# Editing a nanobody against a Planctomycetia DUF1499 protein

The starting design was a 113-residue nanobody (VHH), modelled against a DUF1499 domain-containing protein from Planctomycetia. The target sequence may cover just one domain of that protein.

Target: MAFGFPAFHTERYTLWEAHLDAHELAVEAILALRWTITDESDDTIRASTGISLWSWGERVTVRFRTGKTLIITSRCAIPTQCFDWGKNRSNVNAFLNRLEKLSSPADRDLR

Starting nanobody: QVQLQESGGGLVQPGGSLRLSCAASGTIVSSVSMGWYRQAPGKERELVASILSRGNTYYAESVEGRFTISRDNVKNTLYLQMNSLKPEDTAMYYCRDSRHGSWGQGTQVTVSS

Predicted structure:
């Protein structure tokens, strides 16, 4: 009998710039972090943080809501047997930090 | 509704160049994030280059400095200029609107002496 919980971390983020494209910025942030995009649609982006989907990586999901709000979740790729050790929170923080930098007009223009 | 047609692949010697084209309909290439992906046999698919609606470009580390993504808004066409080609660039190449949910047939690039 196996026991375990999926470890994950979820945060909500709202873009402060009303005219920015949240989906485009999320793609840009994911690519800057060198994560692999595995699925894209109008309201969802899915990515993997590992080199192999089955080799101890995390699955990152970004969902887009109305009002320039997005919800990001990082969870262990191996269900039910993951000890997080803060990696999922670190992934979400890395994404949001990158997204925040990209949403600043001064930082976007300095590249 | 979005239709993307890749072309321009072929056989080329190492050090050579190719220009891939992606004719688009059902979307405007300047209004969305567009990208080129590649997949070699037995390998995972990878993003090669991306151009955002506002014009920013991003490249995979393995191709930076050798490949250039661009678009022609009049012809509604996305391009990938590939220079200094290496055998490791051999793959099926796909263009993609970042929000499109399916993959087309792509265009084959083969770099061999």
């Amino acid at each position: 009998m196996a026991f375990g919980f999926p470890a994950f971390h979820t945060e909500r983020y709202t873009l402060w710039e009303a005219h920015l494209d949240a989906h485009e910025l999320a793609v840009e942030a994911i690519l800057a972090l060198r994560w692999t995009i595995t699925d894209e649609s109008d309201d969802t982006i899915r990515a993997s943080t590992g080199i192999s989907l089955w080799s101890w990586g995390e699955r990152v999901t970004v969902r887009f809501r109305t009002g320039k709000t997005l919800i990001i979740t990082s969870r262990c790729a191996i269900p039910t047997q993951c000890f997080d050790w803060g990696k999922n929170r670190s992934n979400v923080n890395a994404f949001l930090n990158r997204l925040e930098k990209l949403s600043s007009p001064a930082d976007r223009d300095l590249r | 509704q979005v239709q993307l047609q890749e072309s321009g692949g072929g056989l080329v010697q190492p050090g050579g160049s190719l220009r891939l084209s992606c004719a688009a309909s059902g979307t405007i290439v300047s209004s969305v994030s567009m990208g080129w992906y590649r997949q070699a046999p037995g390998k995972e698919r990878e993003l090669v280059a991306s151009i955002l609606s506002r014009g920013n470009t991003y490249y995979a580390e393995s191709v930076e400095g050798r490949f250039t993504i661009s678009r022609d808004n009049v012809k509604n066409t996305l391009y990938l200029q590939m220079n200094s080609l290496k055998p490791e660039d051999t793959a099926m190449y796909y263009c993609r609107d970042s929000r499109h949910g399916s993959w087309g047939q792509g265009t084959q690039v083969t770099v061999s002496s």

Numbering runs sequentially along each chain, with no antibody scheme applied. The nanobody sat across a target helix carrying H23, E24, E28 and L31, and reached the neighboring strand at E40.

CDR2 covered the helix. Its S53 hydrogen-bonded to target E24, while L52 and Y58 rested against target E28, with Y58 adding a hydrogen bond. Binder R54 formed a salt bridge with the same glutamate but also lay near the like charge of target R108, and binder N56 leaned on target R111.

From CDR3, R99 paired with target D21 and lay against H23. The framework contributed too: Y37 hydrogen-bonded to target E40, L47 touched target L31, and E61 paired with target R34.

All the structures and binding effects here came from computation, and none was measured. Each mutant was made from the current lead, meaning the best design up to that point, and compared with it. Edits always refer to the nanobody.

## 1. R54->L

The predicted call on R54->L was worse binding than the starting design. Leucine removed the CDR2 charge that had paired with target E28, and the mutant had no reliable docked position. Any relief from the repulsion with target R108 apparently did not cover the loss, so the starting design remained the lead.

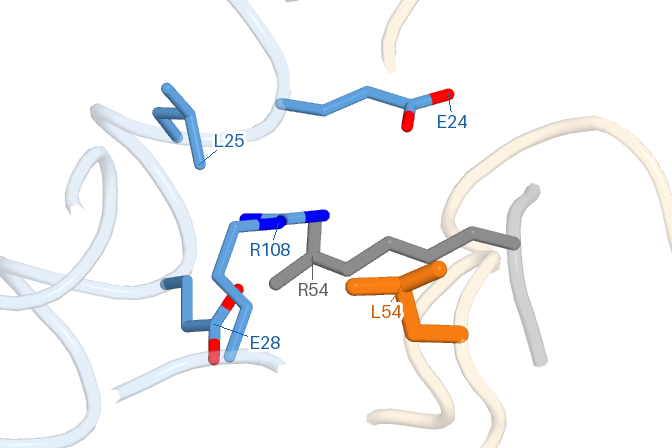
R54->L near target E24, E28 and R108, with the old side chain in gray, the new one in orange and target residues in blue. Dashes in these pictures mark polar contacts in a single prediction; some don't hold up in repeat predictions, and the text doesn't count them.

## 2. R54->F + Y59->M

Swapped into the current lead, R54->F + Y59->M impaired predicted binding. Phenylalanine could not replace the salt bridge to target E28, while the tyrosine at CDR2 position 59 had only grazed target R34. The model could not place this mutant with confidence. The lost charge was a plausible cause, but the edits were not separated, and both were dropped.

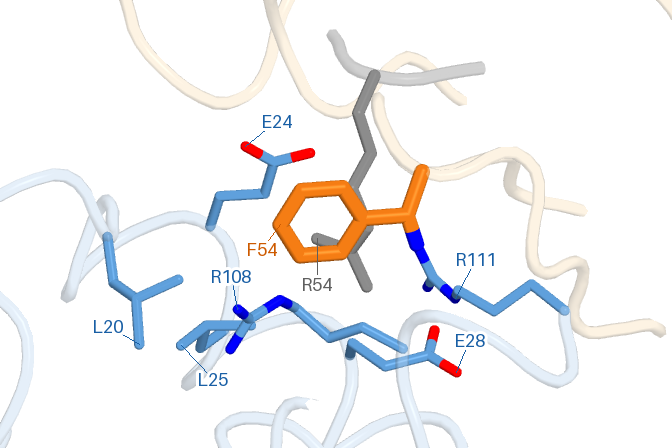
The R54->F edit with target E24, E28, R108 and R111.

## 3. S98->N

With S98->N in place, predicted binding was weaker than for the current lead. This CDR3 serine had made only glancing contact with target H23 and E40, and the asparagine mutant gave no dependable pose. Such light contacts did not explain the loss. Serine stayed.

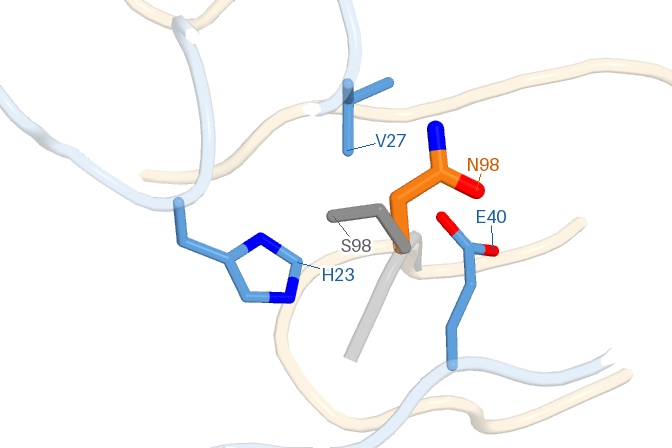
S98->N laid onto the earlier design's pose, beside target H23, V27 and E40.

## 4. R54->D

According to the modelling, R54->D appeared to compromise binding. Aspartate reversed the charge that had paired with target E28, and no convincing complex emerged. An acid might in principle have suited target R108, but repulsion from the helix glutamates probably mattered more. The edit was discarded.

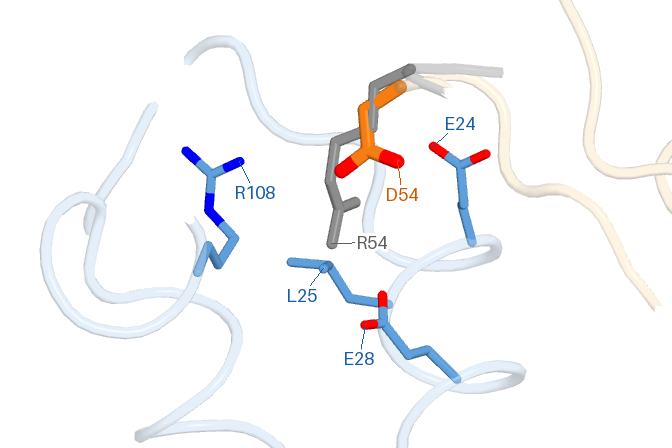
R54->D overlaid on the earlier design's pose, with target E24, E28 and R108.

## 5. L52->M

L52->M appeared highly beneficial to predicted binding. The CDR2 leucine had rested on target E28, whereas methionine spanned both E24 and E28, a turn apart on the helix. Framework Y37 also gained packing against target I37, T38 and E40.

Glutamates have nonpolar carbons below their charged tips, and a long, flexible, unbranched side chain can lie along them. That fit may have let the framework settle closer to the strand as well. This mutant became the current lead.

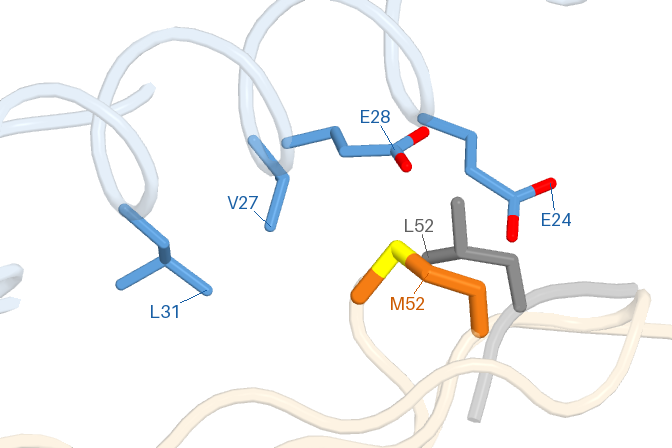
L52->M against target E24, V27, E28 and L31.

## 6. S53->N

For S53->N, the predicted call was worse. The CDR2 serine had hydrogen-bonded to target E24 through both its backbone and its side chain. Asparagine kept the backbone bond, but its side chain merely lay against the glutamate.

Elsewhere, binder S33 traded packing for a hydrogen bond to E24, M52 reached target V27, and R99 gained a backbone bond with target D42, while Y37 lost its packing against E40. The gains evidently fell short, suggesting that the short hydroxyl had the better geometry for E24. S53 was retained.

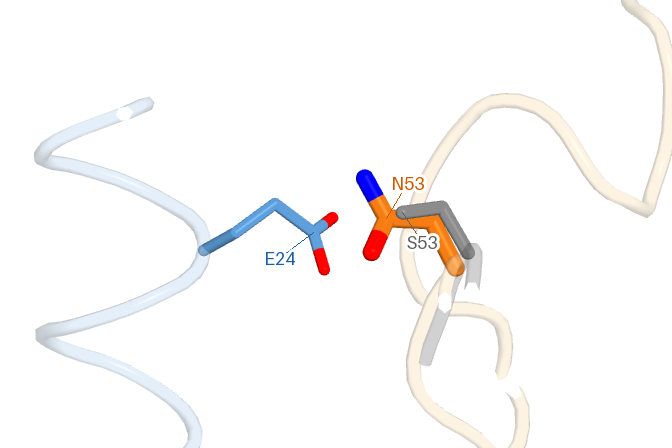
S53->N next to target E24.

## 7. R54->L

Swapped into the current lead, which now carried M52, R54->L again impaired predicted binding. This time there was a pose to inspect. The salt bridge to target E28 was gone, along with the close approach to R108, and leucine only brushed target E24. Binder R99 picked up a backbone bond with target D42, but leucine seemingly offered too little in return for the charge. The lead was unchanged.

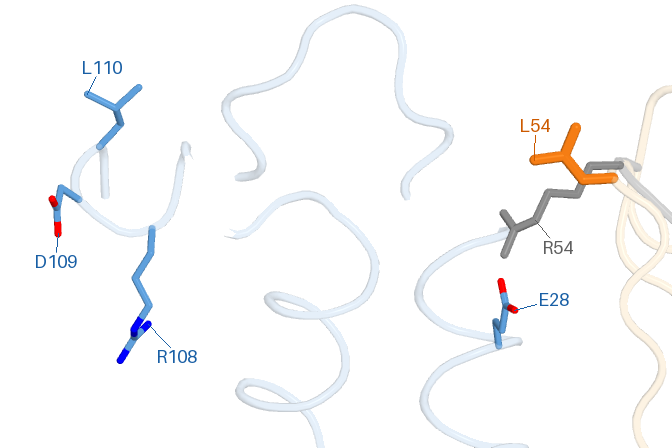
R54->L with target E28, R108, D109 and L110.

## 8. N56->K

With N56->K in place, predicted binding was stronger than for the current lead. In that lead, the CDR2 asparagine had hydrogen-bonded to target E28. Lysine made only faint contact with E28 and R111, so direct contacts did not account for the gain. Extra positive charge near an acidic helix may have helped at longer range. K56 was carried forward.

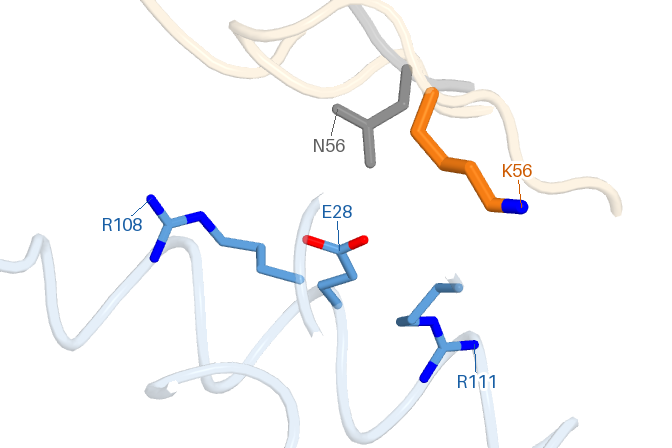
N56->K among target E28, R108 and R111.

## 9. S33->E

In the predictions, S33->E appeared to compromise binding severely. This CDR1 serine had sat directly against target E24, and the glutamate mutant could not be docked reliably. Forcing one carboxylate up against another was the likely problem, and the edit was dropped.

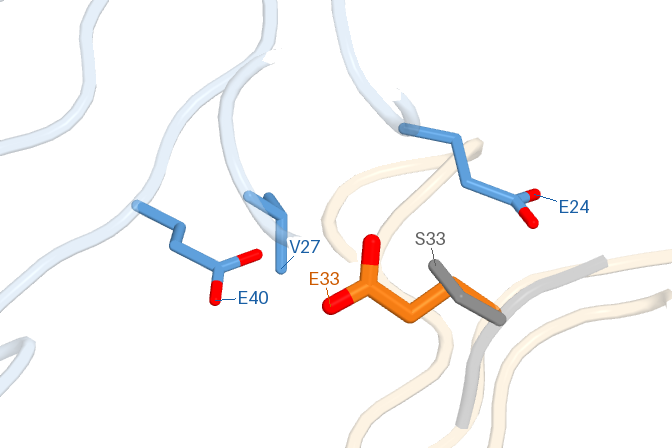
S33->E placed on the earlier design's pose, with target E24, V27 and E40.

## 10. R54->K + R96->P

R54->K + R96->P appeared beneficial to predicted binding. Binder R54 had paired with target E28 and hydrogen-bonded to the backbone of target R108, close to that residue's positive charge. Lysine gave up these contacts and just skimmed target E24. In CDR3, R96 had bonded to the backbone of target E40, while proline made no lasting contact.

The gains came elsewhere. Binder S33 formed a backbone hydrogen bond to target E24, framework R45 paired with target D39, and S98 closed against target E40, although Y37 lost packing there.

Lysine may have kept a useful charge while easing the repulsion from R108, or proline may have stiffened the base of CDR3. Neither edit was tested alone, so neither could take the credit. Both went into the new lead.

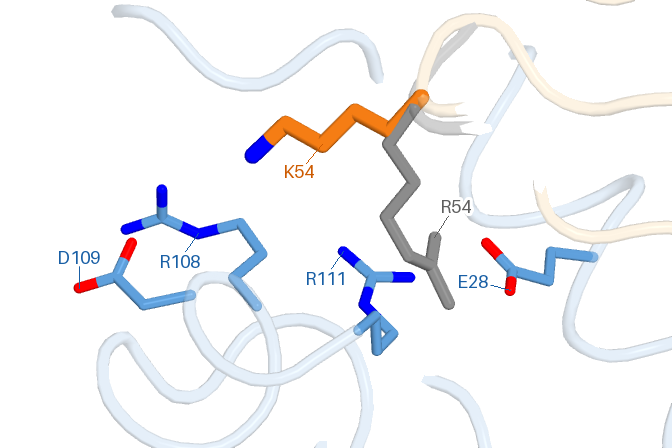
The R54->K edit with target E28, R108, D109 and R111.

## 11. K56->Y

The predicted call on K56->Y was much worse. Lysine had been in slight contact with target E28, whereas tyrosine lay against target R111. Aromatic rings often pair well with arginine, but that did not pay off here. As with the earlier asparagine comparison, the result suggested that positive charge was useful at this position. Lysine stayed.

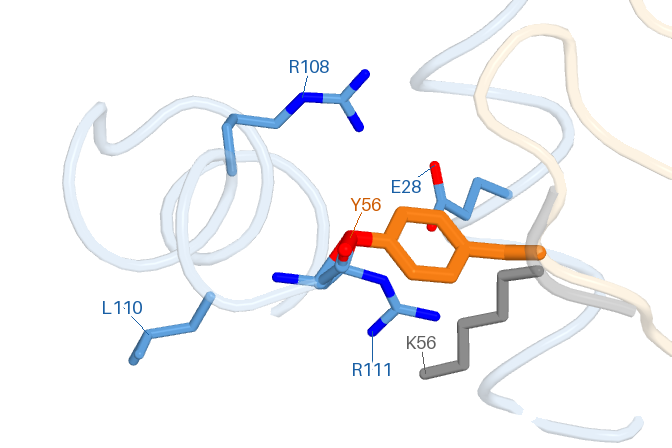
K56->Y with target E28, R108, L110 and R111.

## 12. S33->R

Swapped into the current lead, S33->R did not appreciably alter predicted binding. Serine had touched target E24 and bonded to it through the backbone. Arginine lost that bond but lay along target E24 and V27 and reached E40 for a salt bridge. Binder R99 also gained a salt bridge with target D42.

The acidic surface thus accepted a base where it had rejected an acid. The lost bond and the cost of ordering a long side chain may have cancelled the gains, and the lead kept S33.

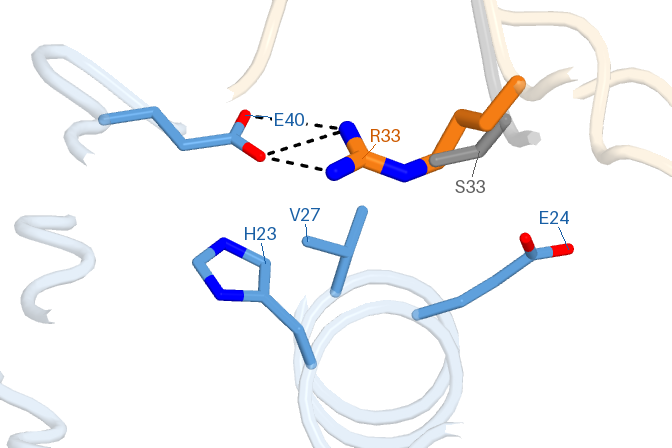
S33->R with target H23, E24, V27 and E40.

## 13. R99->Q

With R99->Q in place, predicted binding was far weaker than for the current lead. This CDR3 arginine had paired with target D21, both hydrogen-bonded to and rested against H23, and made a backbone-to-backbone bond with D42. The glutamine mutant had no trustworthy pose. Being shorter and neutral, glutamine probably could not hold this end of the site, so R99 was kept.

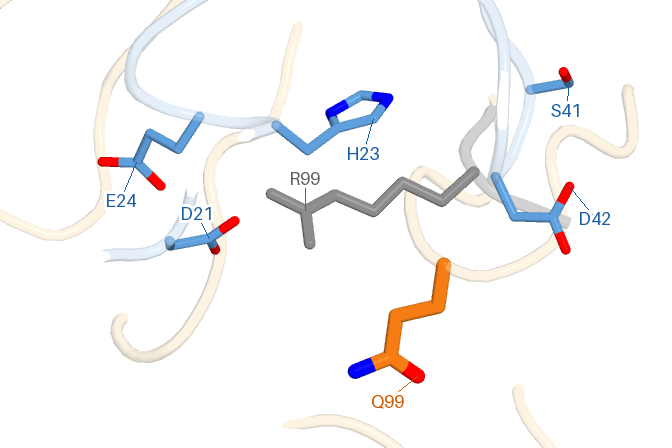
R99->Q superimposed on the earlier design's pose, with target D21, H23 and D42.

## 14. K54->D

Going by the model, K54->D appeared to compromise binding badly. Lysine had scarcely touched target E24, yet aspartate left the mutant without a well-defined placement. Together with the other edits at this position, that pointed to charge mattering even without a direct salt bridge. The lead kept K54.

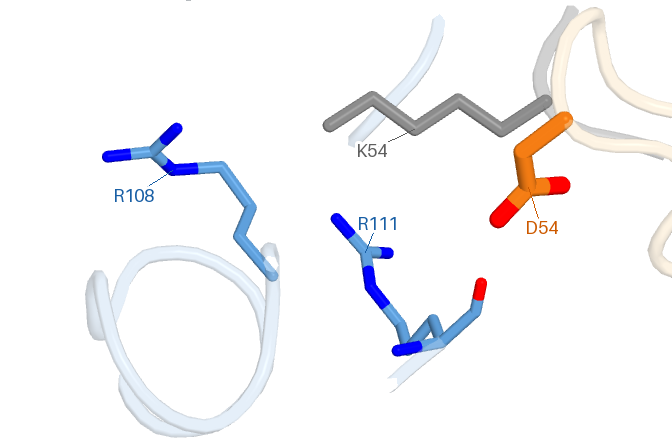
K54->D laid onto the earlier design's pose, near target R108 and R111.

## 15. Y58->F + R99->Q

Y58->F + R99->Q appeared strongly detrimental to predicted binding, and the nanobody shifted on the target. Without the tyrosine hydroxyl, CDR2 position 58 lost its hydrogen bond to target E28. The ring moved from covering E28, L31 and A32 to covering E24, V27, E28 and L31. Binder Q99 hydrogen-bonded to target D42 but lacked arginine's grip on D21 and H23.

Binder K56 gained a salt bridge to target E28 and Y37 bonded to the backbone of target E40. However, S33 let go of target E24, and Y37 left target I37. Since R99->Q alone had already been very costly, the effect of Y58->F remained unresolved. Neither edit was kept.

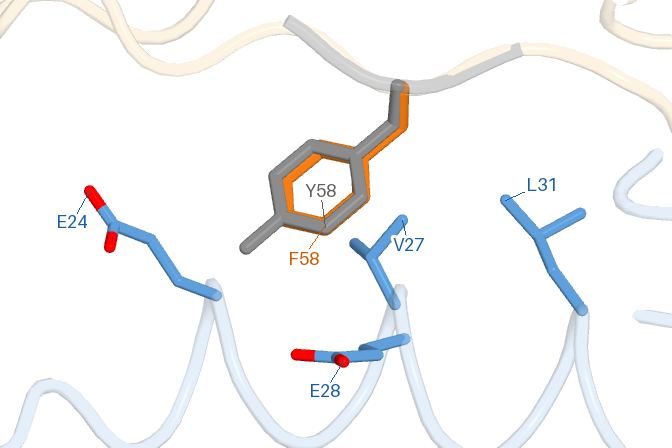
Y58->F with target E24, V27, E28 and L31, the old binder laid onto the new pose.

## 16. S98->R

For S98->R, the predicted call was no real difference. Serine had by now come to rest against target E40 and hydrogen-bond to it. Arginine kept the packing and replaced that bond with a salt bridge. Binder M52 gained contact with target V27, but S33 lost its hold on target E24, which may have made it an even trade. S98 stayed.

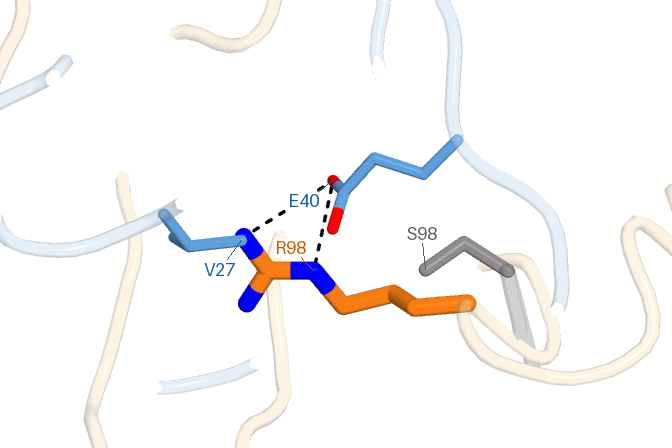
S98->R beside target V27 and E40.

## The final design

The best design overall was mutant 10, which carried L52->M + R54->K + N56->K + R96->P relative to the start. Its predicted binding was far better than the starting design's, and its interface was modelled with confidence.

Final nanobody: QVQLQESGGGLVQPGGSLRLSCAASGTIVSSVSMGWYRQAPGKERELVASIMSKGKTYYAESVEGRFTISRDNVKNTLYLQMNSLKPEDTAMYYCPDSRHGSWGQGTQVTVSS

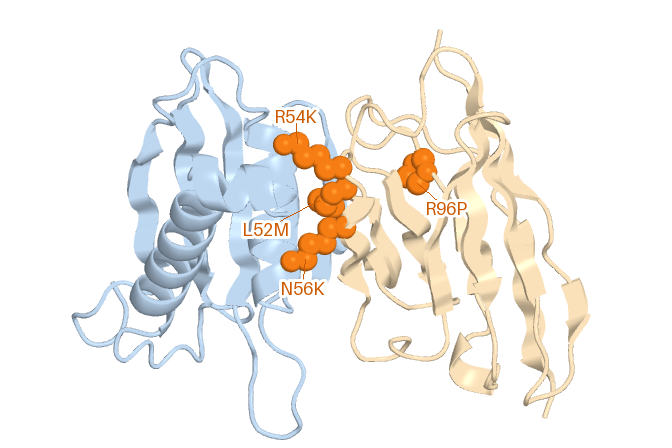
The whole final complex, with the target in pale blue, the binder in pale orange and side chains that differ from the start as orange spheres.

## What this target wants from a binder

The predictions favored close coverage of the target helix. That meant a flexible methionine at binder position 52 across target E24 and E28, and a small hydroxyl at 53 to bond with E24. Binder S33 also held E24, and Y58 covered E28, L31 and A32, though the need for its hydroxyl was never isolated.

In CDR3, the predictions favored arginine at 99 to engage target D21, H23 and D42, with S98 against E40. The framework supplied much of the remaining interface: Y37 met target I37 and E40, L47 met L31 and I37, and E44, R45 and E64 paired with target R59, D39 and R34, respectively. Those framework positions were never varied.

Positive charge was favored at binder positions 54 and 56, even with little direct contact, but arginine at 33 or 98 added salt bridges without improving predicted binding. The predictions argued against acids at 33 or 54, leucine at 54, tyrosine at 56, asparagine at 53 or 98, and glutamine in place of R99.